# Fitting a nanobody to a charged patch of helices and loops

A surface rich in charged side chains and exposed backbone is awkward to bind. Its polar groups are already satisfied by water, so a binder must replace the hydrogen bonds it displaces while finding nonpolar surface to pack against. The site considered here, on a transglycosylase SLT domain-containing protein from Terriglobia, posed that problem: it mixed acidic loops, arginine-bearing helices and the C-terminal tail.

The target sequence: MRKLITSGMFVMGIVSLPVSMSLSQARTTPSSDYRNDPRLQTLRNFFSKAECPAAKYSEAFLEAADAYELDWRLLPSLSFVESTGGKSARFNNLFGWDSGRAHFPNPIAAIHAVGYKLANSILYKDKSLDRLLATYNPKLEYAQKVKSVMRRISPSE

The starting binder, a nanobody (VHH): EVQLQASGGGLVQAGGSLRLSCAASGRTFNILRMAWFRQAPGKEREFVTAITWRRGRTSYTDSVKGRFTISRDNAKNTVYLEMNSLKPEDTAVYYCATSSMGTGNLGRDASEYQYWGQGTQVTVSS

Computed backbone of the complex, before any changes:
Amino acid sequence: MRKLITSGMFVMGIVSLPVSMSLSQARTTPSSDYRNDPRLQTLRNFFSKAECPAAKYSEAFLEAADAYELDWRLLPSLSFVESTGGKSARFNNLFGWDSGRAHFPNPIAAIHAVGYKLANSILYKDKSLDRLLATYNPKLEYAQKVKSVMRRISPSE
Amino acid sequence: EVQLQASGGGLVQAGGSLRLSCAASGRTFNILRMAWFRQAPGKEREFVTAITWRRGRTSYTDSVKGRFTISRDNAKNTVYLEMNSLKPEDTAVYYCATSSMGTGNLGRDASEYQYWGQGTQVTVSS
């Protein structure tokens, strides 16, 4: 996983995210009550079955998805493809930004920084899922890998 | 997985108003956005309006701006289309559609929507 961090992650992680401003904004997003949300246990089960450290951040993934209006499976799937849900992450960099060299103060900050960028950056906003994933990582098989994980979390159809 | 039921269509005189409803059932936890499309006789299906589920951001095709308003009631899993100042050109079958995949964009292409209602007829007489 760590050696296979690709040019798309490298481009995303280095240049376009004003980390401190985005992270501060993302951290102030109001918490929602997810206790009765079936997505929460589904996501916890997915990460726990694979023994991923990310399981304990399942609520944060949902909060970010709702705050940034992303498919709730997208950020968990990116983290799974990039660091196996945190198993190979360093510096709380669940998403392998800057070829694994990006630093985040904690995993929740990483989740919100990436979510914010996908929703708001000119590189990603207004793109379909396929085009977003090709921008994130241009390798031919990458989008299919991420979408396969999304289906493993919860089939969309 | 998601079932959509559109209703509220009918016959109305030009200048009149109608309110369409689209109720979602099934796996509604995943809904990211909902939209209205319409198809007039002999024409391609066209985008009318969409709304994002969580934040309520909206987009409208130019020909309906200022006349149509989309809204949602998340507790009822329902979206509404309030149509005012109706014109004969608004005559069409109106379809609601939903997307549970992708980004938070307000997609205008029918291919970006996975689930579709059966449609409800709106006829505007001159």

Residues are numbered sequentially along each chain, not by an antibody scheme. All structures and outcomes below were computed, so they are plausible predictions that no experiment has checked.

At the start, the binder's CDR1 loop lay against the target's Pro38, Arg39, Trp72 and tail. CDR2 met the target's Asp66 and Glu69, while CDR3 reached from Asp71 to the loop around Lys127. Each round applied one or more swaps to the running best and compared the result with it.

## CDR1 and CDR3 around the target's Asp71

Round 1 made the swap Leu32Ile in CDR1, where the leucine only grazed the target's Leu70 and Asp71. The variant was predicted to bind better and became the running best. Isoleucine itself just brushed Asp71, but the binder's Asn30 gained a hydrogen bond to the backbone of target Pro155, while its Arg27 lost one. Branching nearer the backbone may have subtly reset the loop, though the contacts offered no clear explanation.

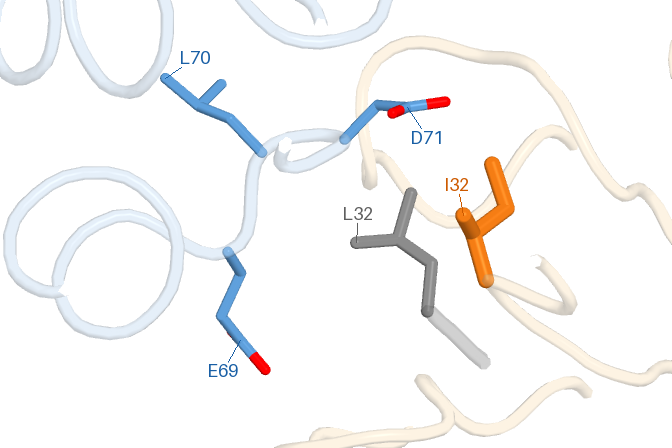
Leu32Ile beside Glu69, Leu70 and Asp71, with the old side chain gray, the new one orange and the target's residues blue. Here and below, any dashes link polar atoms that lie close in one sampled model; the description keeps to bonds found in a majority of the models.

Round 2 tried Met101Tyr in CDR3. The methionine rested against the target's Leu129, Lys147 and Met150. The calculation strongly disfavored the swap, and it was dropped. The model could not place this variant with confidence, leaving no contacts to interpret. A rigid ring may have been hard to accommodate in the binder as it then stood.

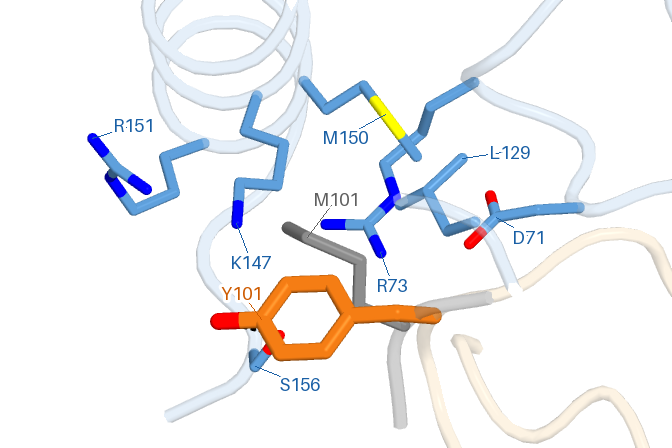
Met101Tyr with the target's Arg73, Leu129, Lys147 and Met150.

Round 3 combined Ser100Gly + Asn105His, both in CDR3. The serine's backbone hydrogen-bonded to target Arg73, while the asparagine lay against target Asp126 and bonded to the backbone of Lys127. By the model, the pair made binding more likely, and both swaps were kept.

Gly100 retained the Arg73 bond and added a backbone bond to target Ser156. His105 packed against Asp126 and Lys127 and bonded to the Asp126 backbone, and the binder's Gly104 gained a backbone-to-backbone bond with target Glu69. Glycine's freedom may have let the loop settle closer, but the credit could not be divided between the swaps.

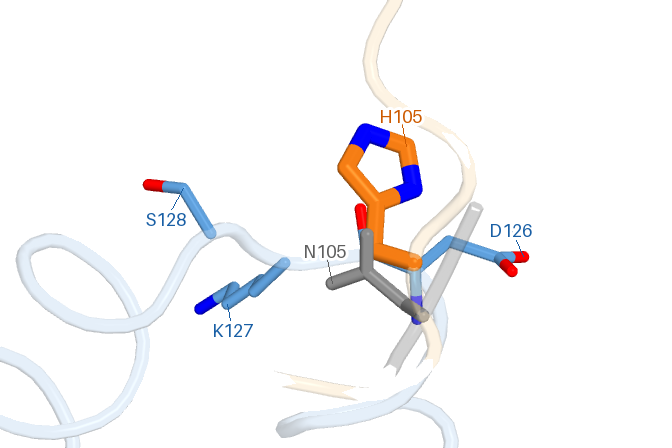
Asn105His beside the target's Asp126, Lys127 and Ser128.

## The Trp72 patch and neighboring loops

Round 4 tested Phe29Leu in CDR1, whose phenyl ring sat against the target's Arg39 and Trp72. This swap was expected to help and joined the running best. Leucine kept both contacts, also reached target Pro38, and made a backbone hydrogen bond to Trp72. A smaller, more flexible hydrophobic side chain probably allowed the main chain to approach more closely.

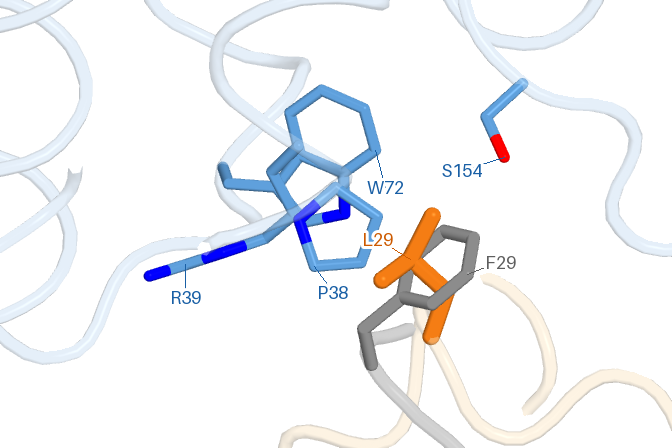
Phe29Leu among the target's Pro38, Arg39 and Trp72.

Round 5 paired Leu29Trp + His105Leu. The leucine occupied the patch formed by target Pro38, Arg39 and Trp72, and the histidine leaned on target Asp126 and Lys127. Predicted binding was far worse, so neither swap was retained. No reliable binding pose emerged. Tryptophan may have been too bulky, or leucine ill suited to a charged loop, and the pairing left both possibilities open.

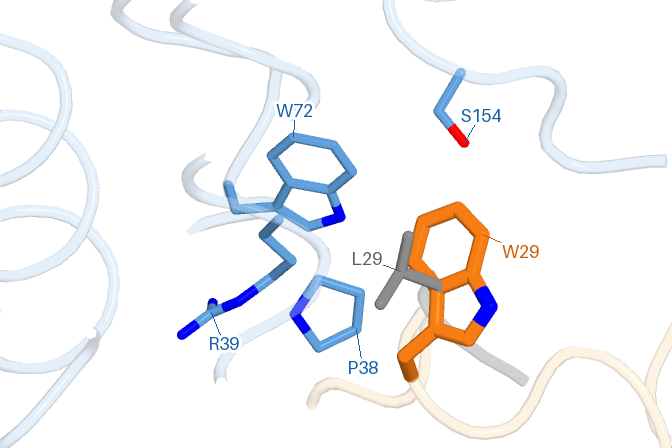
Leu29Trp with the target's Pro38, Arg39 and Trp72.

Round 6 introduced Arg57Val + Thr103Val. The CDR2 arginine formed a salt bridge with target Glu69, while the CDR3 threonine hydrogen-bonded to the backbone of target Lys127 and touched Leu129. The model judged this variant much less likely to bind, and it was discarded.

Both valines made only glancing contacts. Valine resembles threonine in shape but lacks its hydroxyl, and it cannot replace arginine's charge. Losing these polar interactions was the likely cost, although neither swap was tested alone.

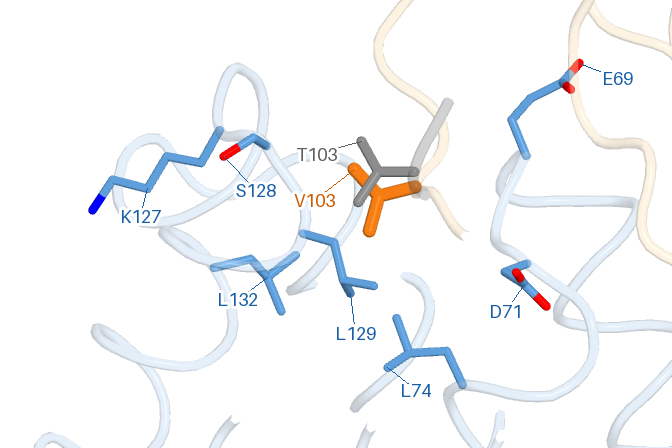
Thr103Val near the target's Asp71, Lys127, Ser128, Leu129 and Leu132.

Round 7 made the CDR1 swap Asn30Ser. The asparagine hydrogen-bonded to the target's Trp72, Ser154 and Pro155 backbone, and packed against Arg73. The swap was expected to hurt, and the running best stood. Serine merely skimmed Arg73, and the binder's Leu29 lost its packing on Trp72. A short hydroxyl side chain apparently could not link Trp72 to the tail as the amide had.

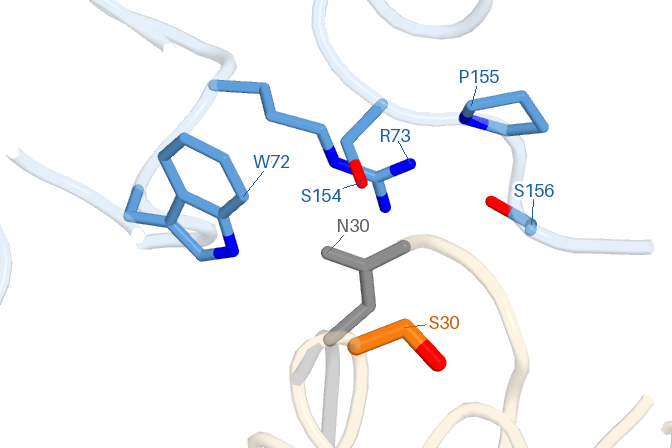
Asn30Ser with the target's Trp72, Arg73, Ser154 and Pro155.

## The helical edges and the CDR3 contacts

Round 8 brought together Arg54Ala + Met101Tyr. The CDR2 arginine formed a salt bridge with target Asp66 but also sat near the like charge of target Arg39. The methionine touched the target's Leu129, Lys147, Met150 and Arg151. The calculation favored the combination, which became the running best.

Ala54 still packed against Asp66, giving up the salt bridge but escaping the repulsion. Tyr101 lay against the target's Arg73, Met150, Arg151, Ser156 and Glu157, hydrogen-bonding to Glu157 and the Ser156 backbone. Yet the same tyrosine had been strongly disfavored in round 2. Ala54, or the swaps adopted in between, may have made this placement accessible. A substitution's value can depend on the sequence around it.

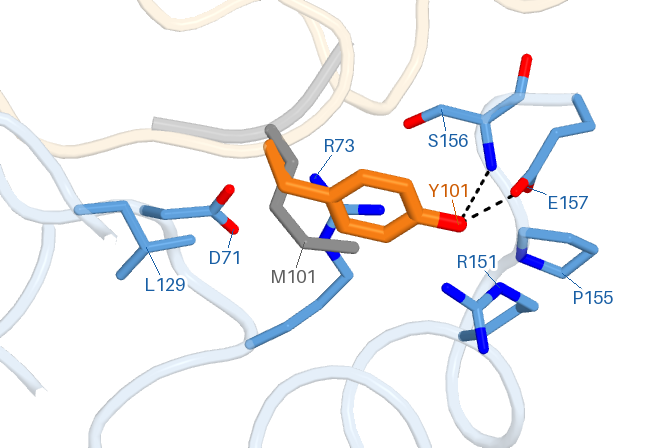
Met101Tyr with the target's Arg73, Arg151, Ser156 and Glu157.

Round 9 tried Ile32Tyr + Gly102Ser. Both original residues met target Asp71, the isoleucine through packing and the glycine through a backbone hydrogen bond. The variant was predicted to bind far worse and was set aside. Its position on the target was too uncertain to read. Both swaps added bulk near the same aspartate, so crowding was a reasonable guess.

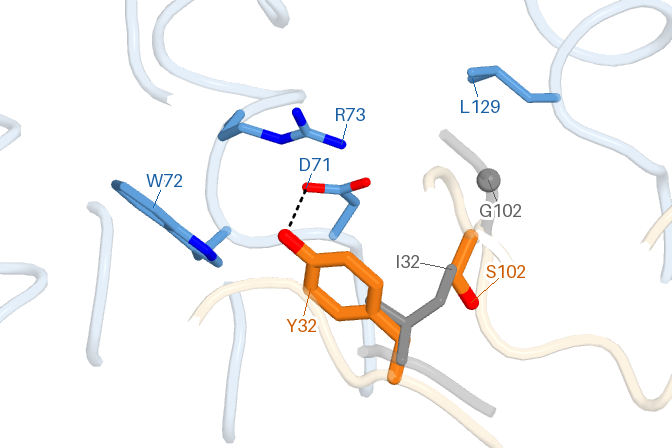
Ile32Tyr + Gly102Ser near the target's Asp71, Trp72 and Arg73.

Round 10 tested His105Asn + Gly107Ser in CDR3. The histidine packed against target Asp126 and Lys127 and bonded to the Asp126 backbone, whereas the glycine had no lasting contact with the target. Predicted binding was essentially unchanged, and the running best was retained. Asn105 bonded to the Lys127 backbone instead, and Ser107 made no stable contact either. This edge seemed to accept either polar residue at position 105.

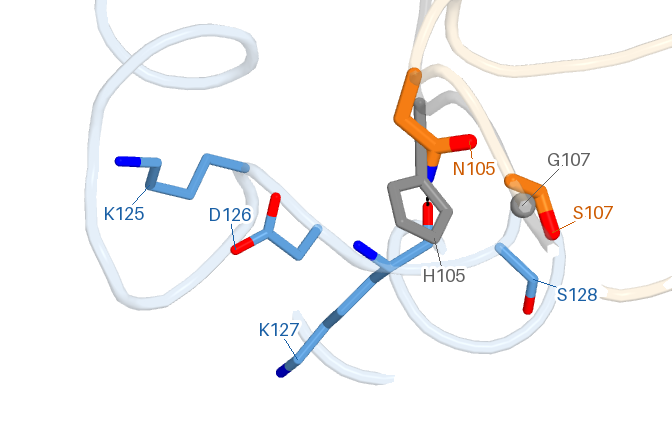
His105Asn + Gly107Ser beside the target's loop from Lys125 to Ser128.

## The target's C-terminal tail

Round 11 applied Asn30Ser to the updated running best. The asparagine now hydrogen-bonded to the target's Trp72, Ser154 and Ser156 and to the tail's backbone, while still touching Arg73. The model rated binding less likely, and asparagine stayed. Serine managed a bond to Trp72 but none to the tail. Agreement with round 7 strengthened the inference that the amide's reach mattered.

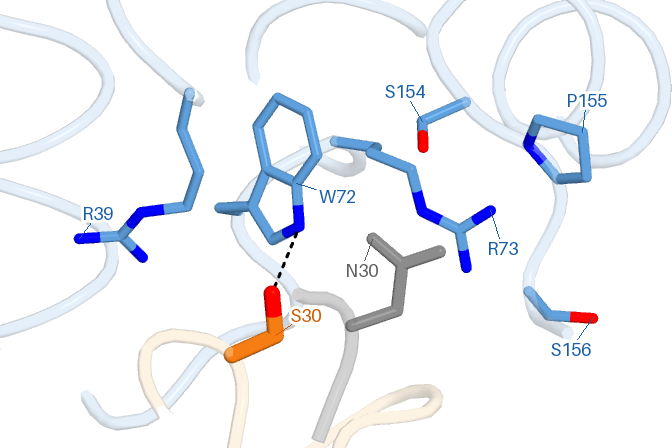
Asn30Ser with the target's Trp72, Ser154, Pro155 and Ser156.

Round 12 made the swap Tyr101Arg. The tyrosine spanned the target's Arg73, Met150, Arg151 and tail. This change was expected to hurt badly and was not adopted. Arginine touched target Glu157 but brought its positive charge close to target Arg73, and the binder shifted position. Repulsion and the loss of the ring's broad packing probably both contributed.

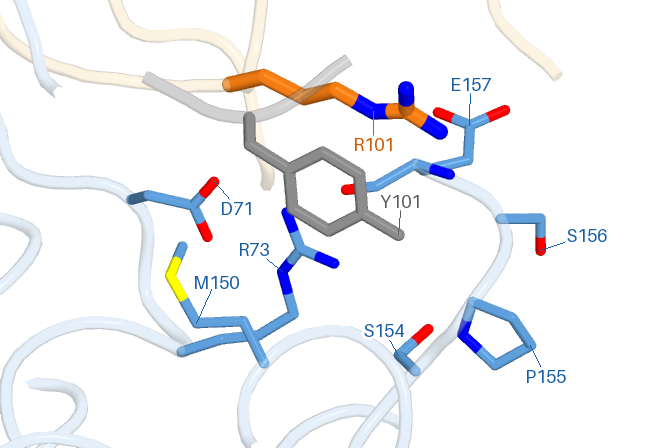
Tyr101Arg with the target's Arg73, Met150, Ser156 and Glu157.

Round 13 combined Arg27Lys + Gly100Phe. The CDR1 arginine hydrogen-bonded to the backbone of target Pro155 and Glu157 and packed along Pro155 and Ser156. The glycine's backbone bonded to target Arg73 and Ser156. The pair was heavily disfavored by the calculation and rejected.

Lys27 hardly reached Glu157. Phe100 packed against Ser156 and Glu157 without the glycine's hydrogen bonds, and the binder's Tyr101 lost its hold on Ser156. Lysine preserves charge but lacks arginine's broad hydrogen-bonding group, while phenylalanine may have obstructed the backbone's approach. Either could have been responsible.

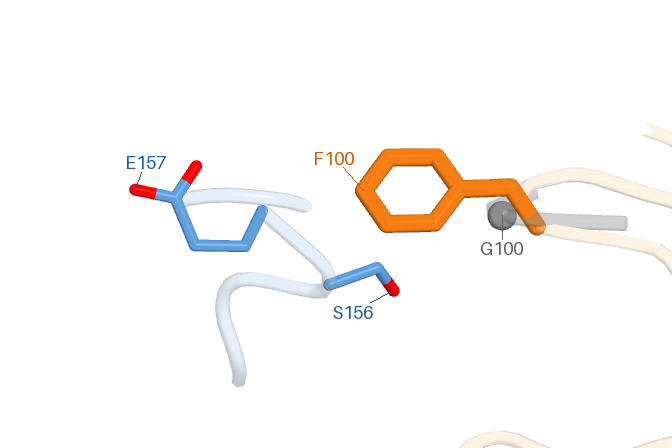
Gly100Phe beside the target's Ser156 and Glu157.

Round 14 tried Arg27Thr + Gly100Leu, replacing the same arginine along the target's tail and the same glycine bonded to target Arg73 and Ser156. Binding was predicted to be much worse, so the running best was unchanged. The model found no trustworthy arrangement of the complex. Threonine's short reach and leucine's bulk were plausible causes that could not be separated.

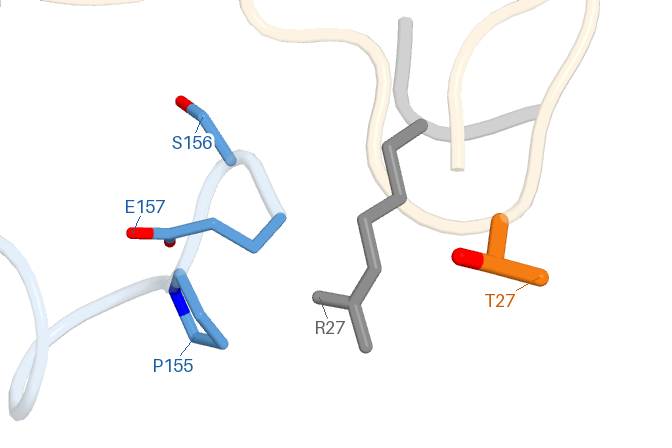
Arg27Thr near the target's Pro155, Ser156 and Glu157, with the variant overlaid on the earlier design's pose.

Round 15 paired Arg27Leu + Tyr101Ser. Both original side chains hydrogen-bonded to the target's tail, and the tyrosine also covered target Arg73, Met150 and Arg151. By the model, the variant was far less likely to bind, and it was not kept. Leu27 had no persistent contact, and Ser101 only brushed target Asp71 and Arg73. Together, the swaps probably removed too much of the grip on the tail.

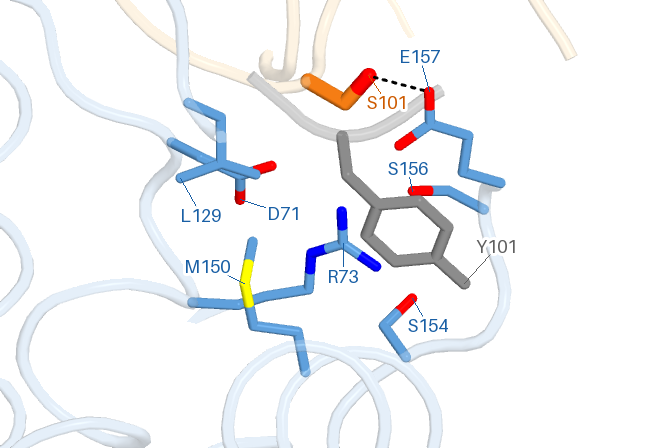
Tyr101Ser with the target's Asp71, Arg73, Met150 and Glu157.

## CDR2 beside the target's Glu69

Round 16 tested Gly56Arg, at a glycine in faint contact with target Glu69. The calculation disfavored it, and glycine remained. Arg56 nevertheless packed against Glu69, bonded to it through its own backbone, and hydrogen-bonded to the backbone of target Ala67. These added contacts did not explain the result, though the turn may have needed glycine's flexibility.

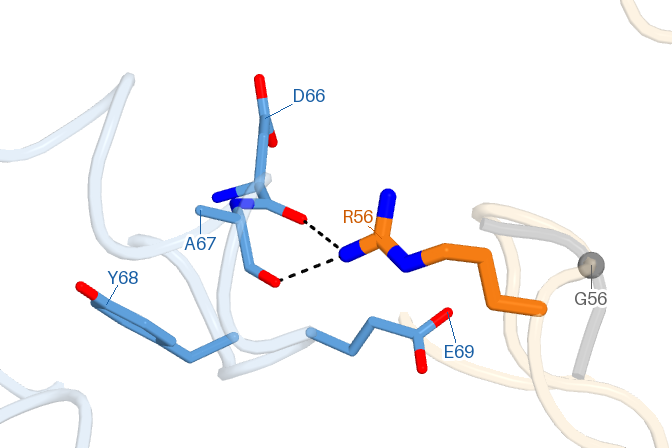
Gly56Arg beside the target's Asp66, Ala67, Tyr68 and Glu69.

## What this target wants

The best design overall came from round 8 and carried Phe29Leu + Leu32Ile + Arg54Ala + Ser100Gly + Met101Tyr + Asn105His. It was predicted to bind far better than the starting nanobody, and its modelled interface was confident.

The final sequence: EVQLQASGGGLVQAGGSLRLSCAASGRTLNIIRMAWFRQAPGKEREFVTAITWARGRTSYTDSVKGRFTISRDNAKNTVYLEMNSLKPEDTAVYYCATSGYGTGHLGRDASEYQYWGQGTQVTVSS

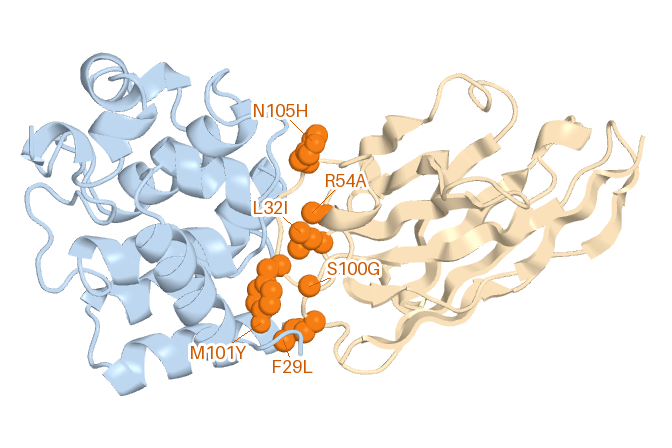
The whole final complex, with the target pale blue, the binder pale orange and the side chains that differ from the start shown as orange spheres.

The predictions favored holding the target's tail with the binder's Arg27, Asn30 and Tyr101, side chains that combine reach with hydrogen bonding. The evidence was clearest for Asn30, whereas Arg27 was only changed in pairs and Tyr101 depended on its background. They also favored moderate aliphatic residues in CDR1, with Leu29 against the target's Pro38, Arg39 and Trp72, and Ile32 beside Asp71.

Elsewhere, the favored design kept the binder's Arg57 paired with target Glu69, Thr103 bonded to the Lys127 backbone, and a polar residue at position 105. Its glycines at 100, 102 and 104 bonded to the target through their backbones, and a small, neutral Ala54 sat against target Asp66.

The predictions argued against a positive charge at binder position 101, near target Arg73, against shortening Asn30, and against arginine at position 56. More tentatively, because the swaps came in pairs, they discouraged large rings at positions 29 and 32, added bulk at 100 and 102, and trading polar anchors for hydrophobic side chains.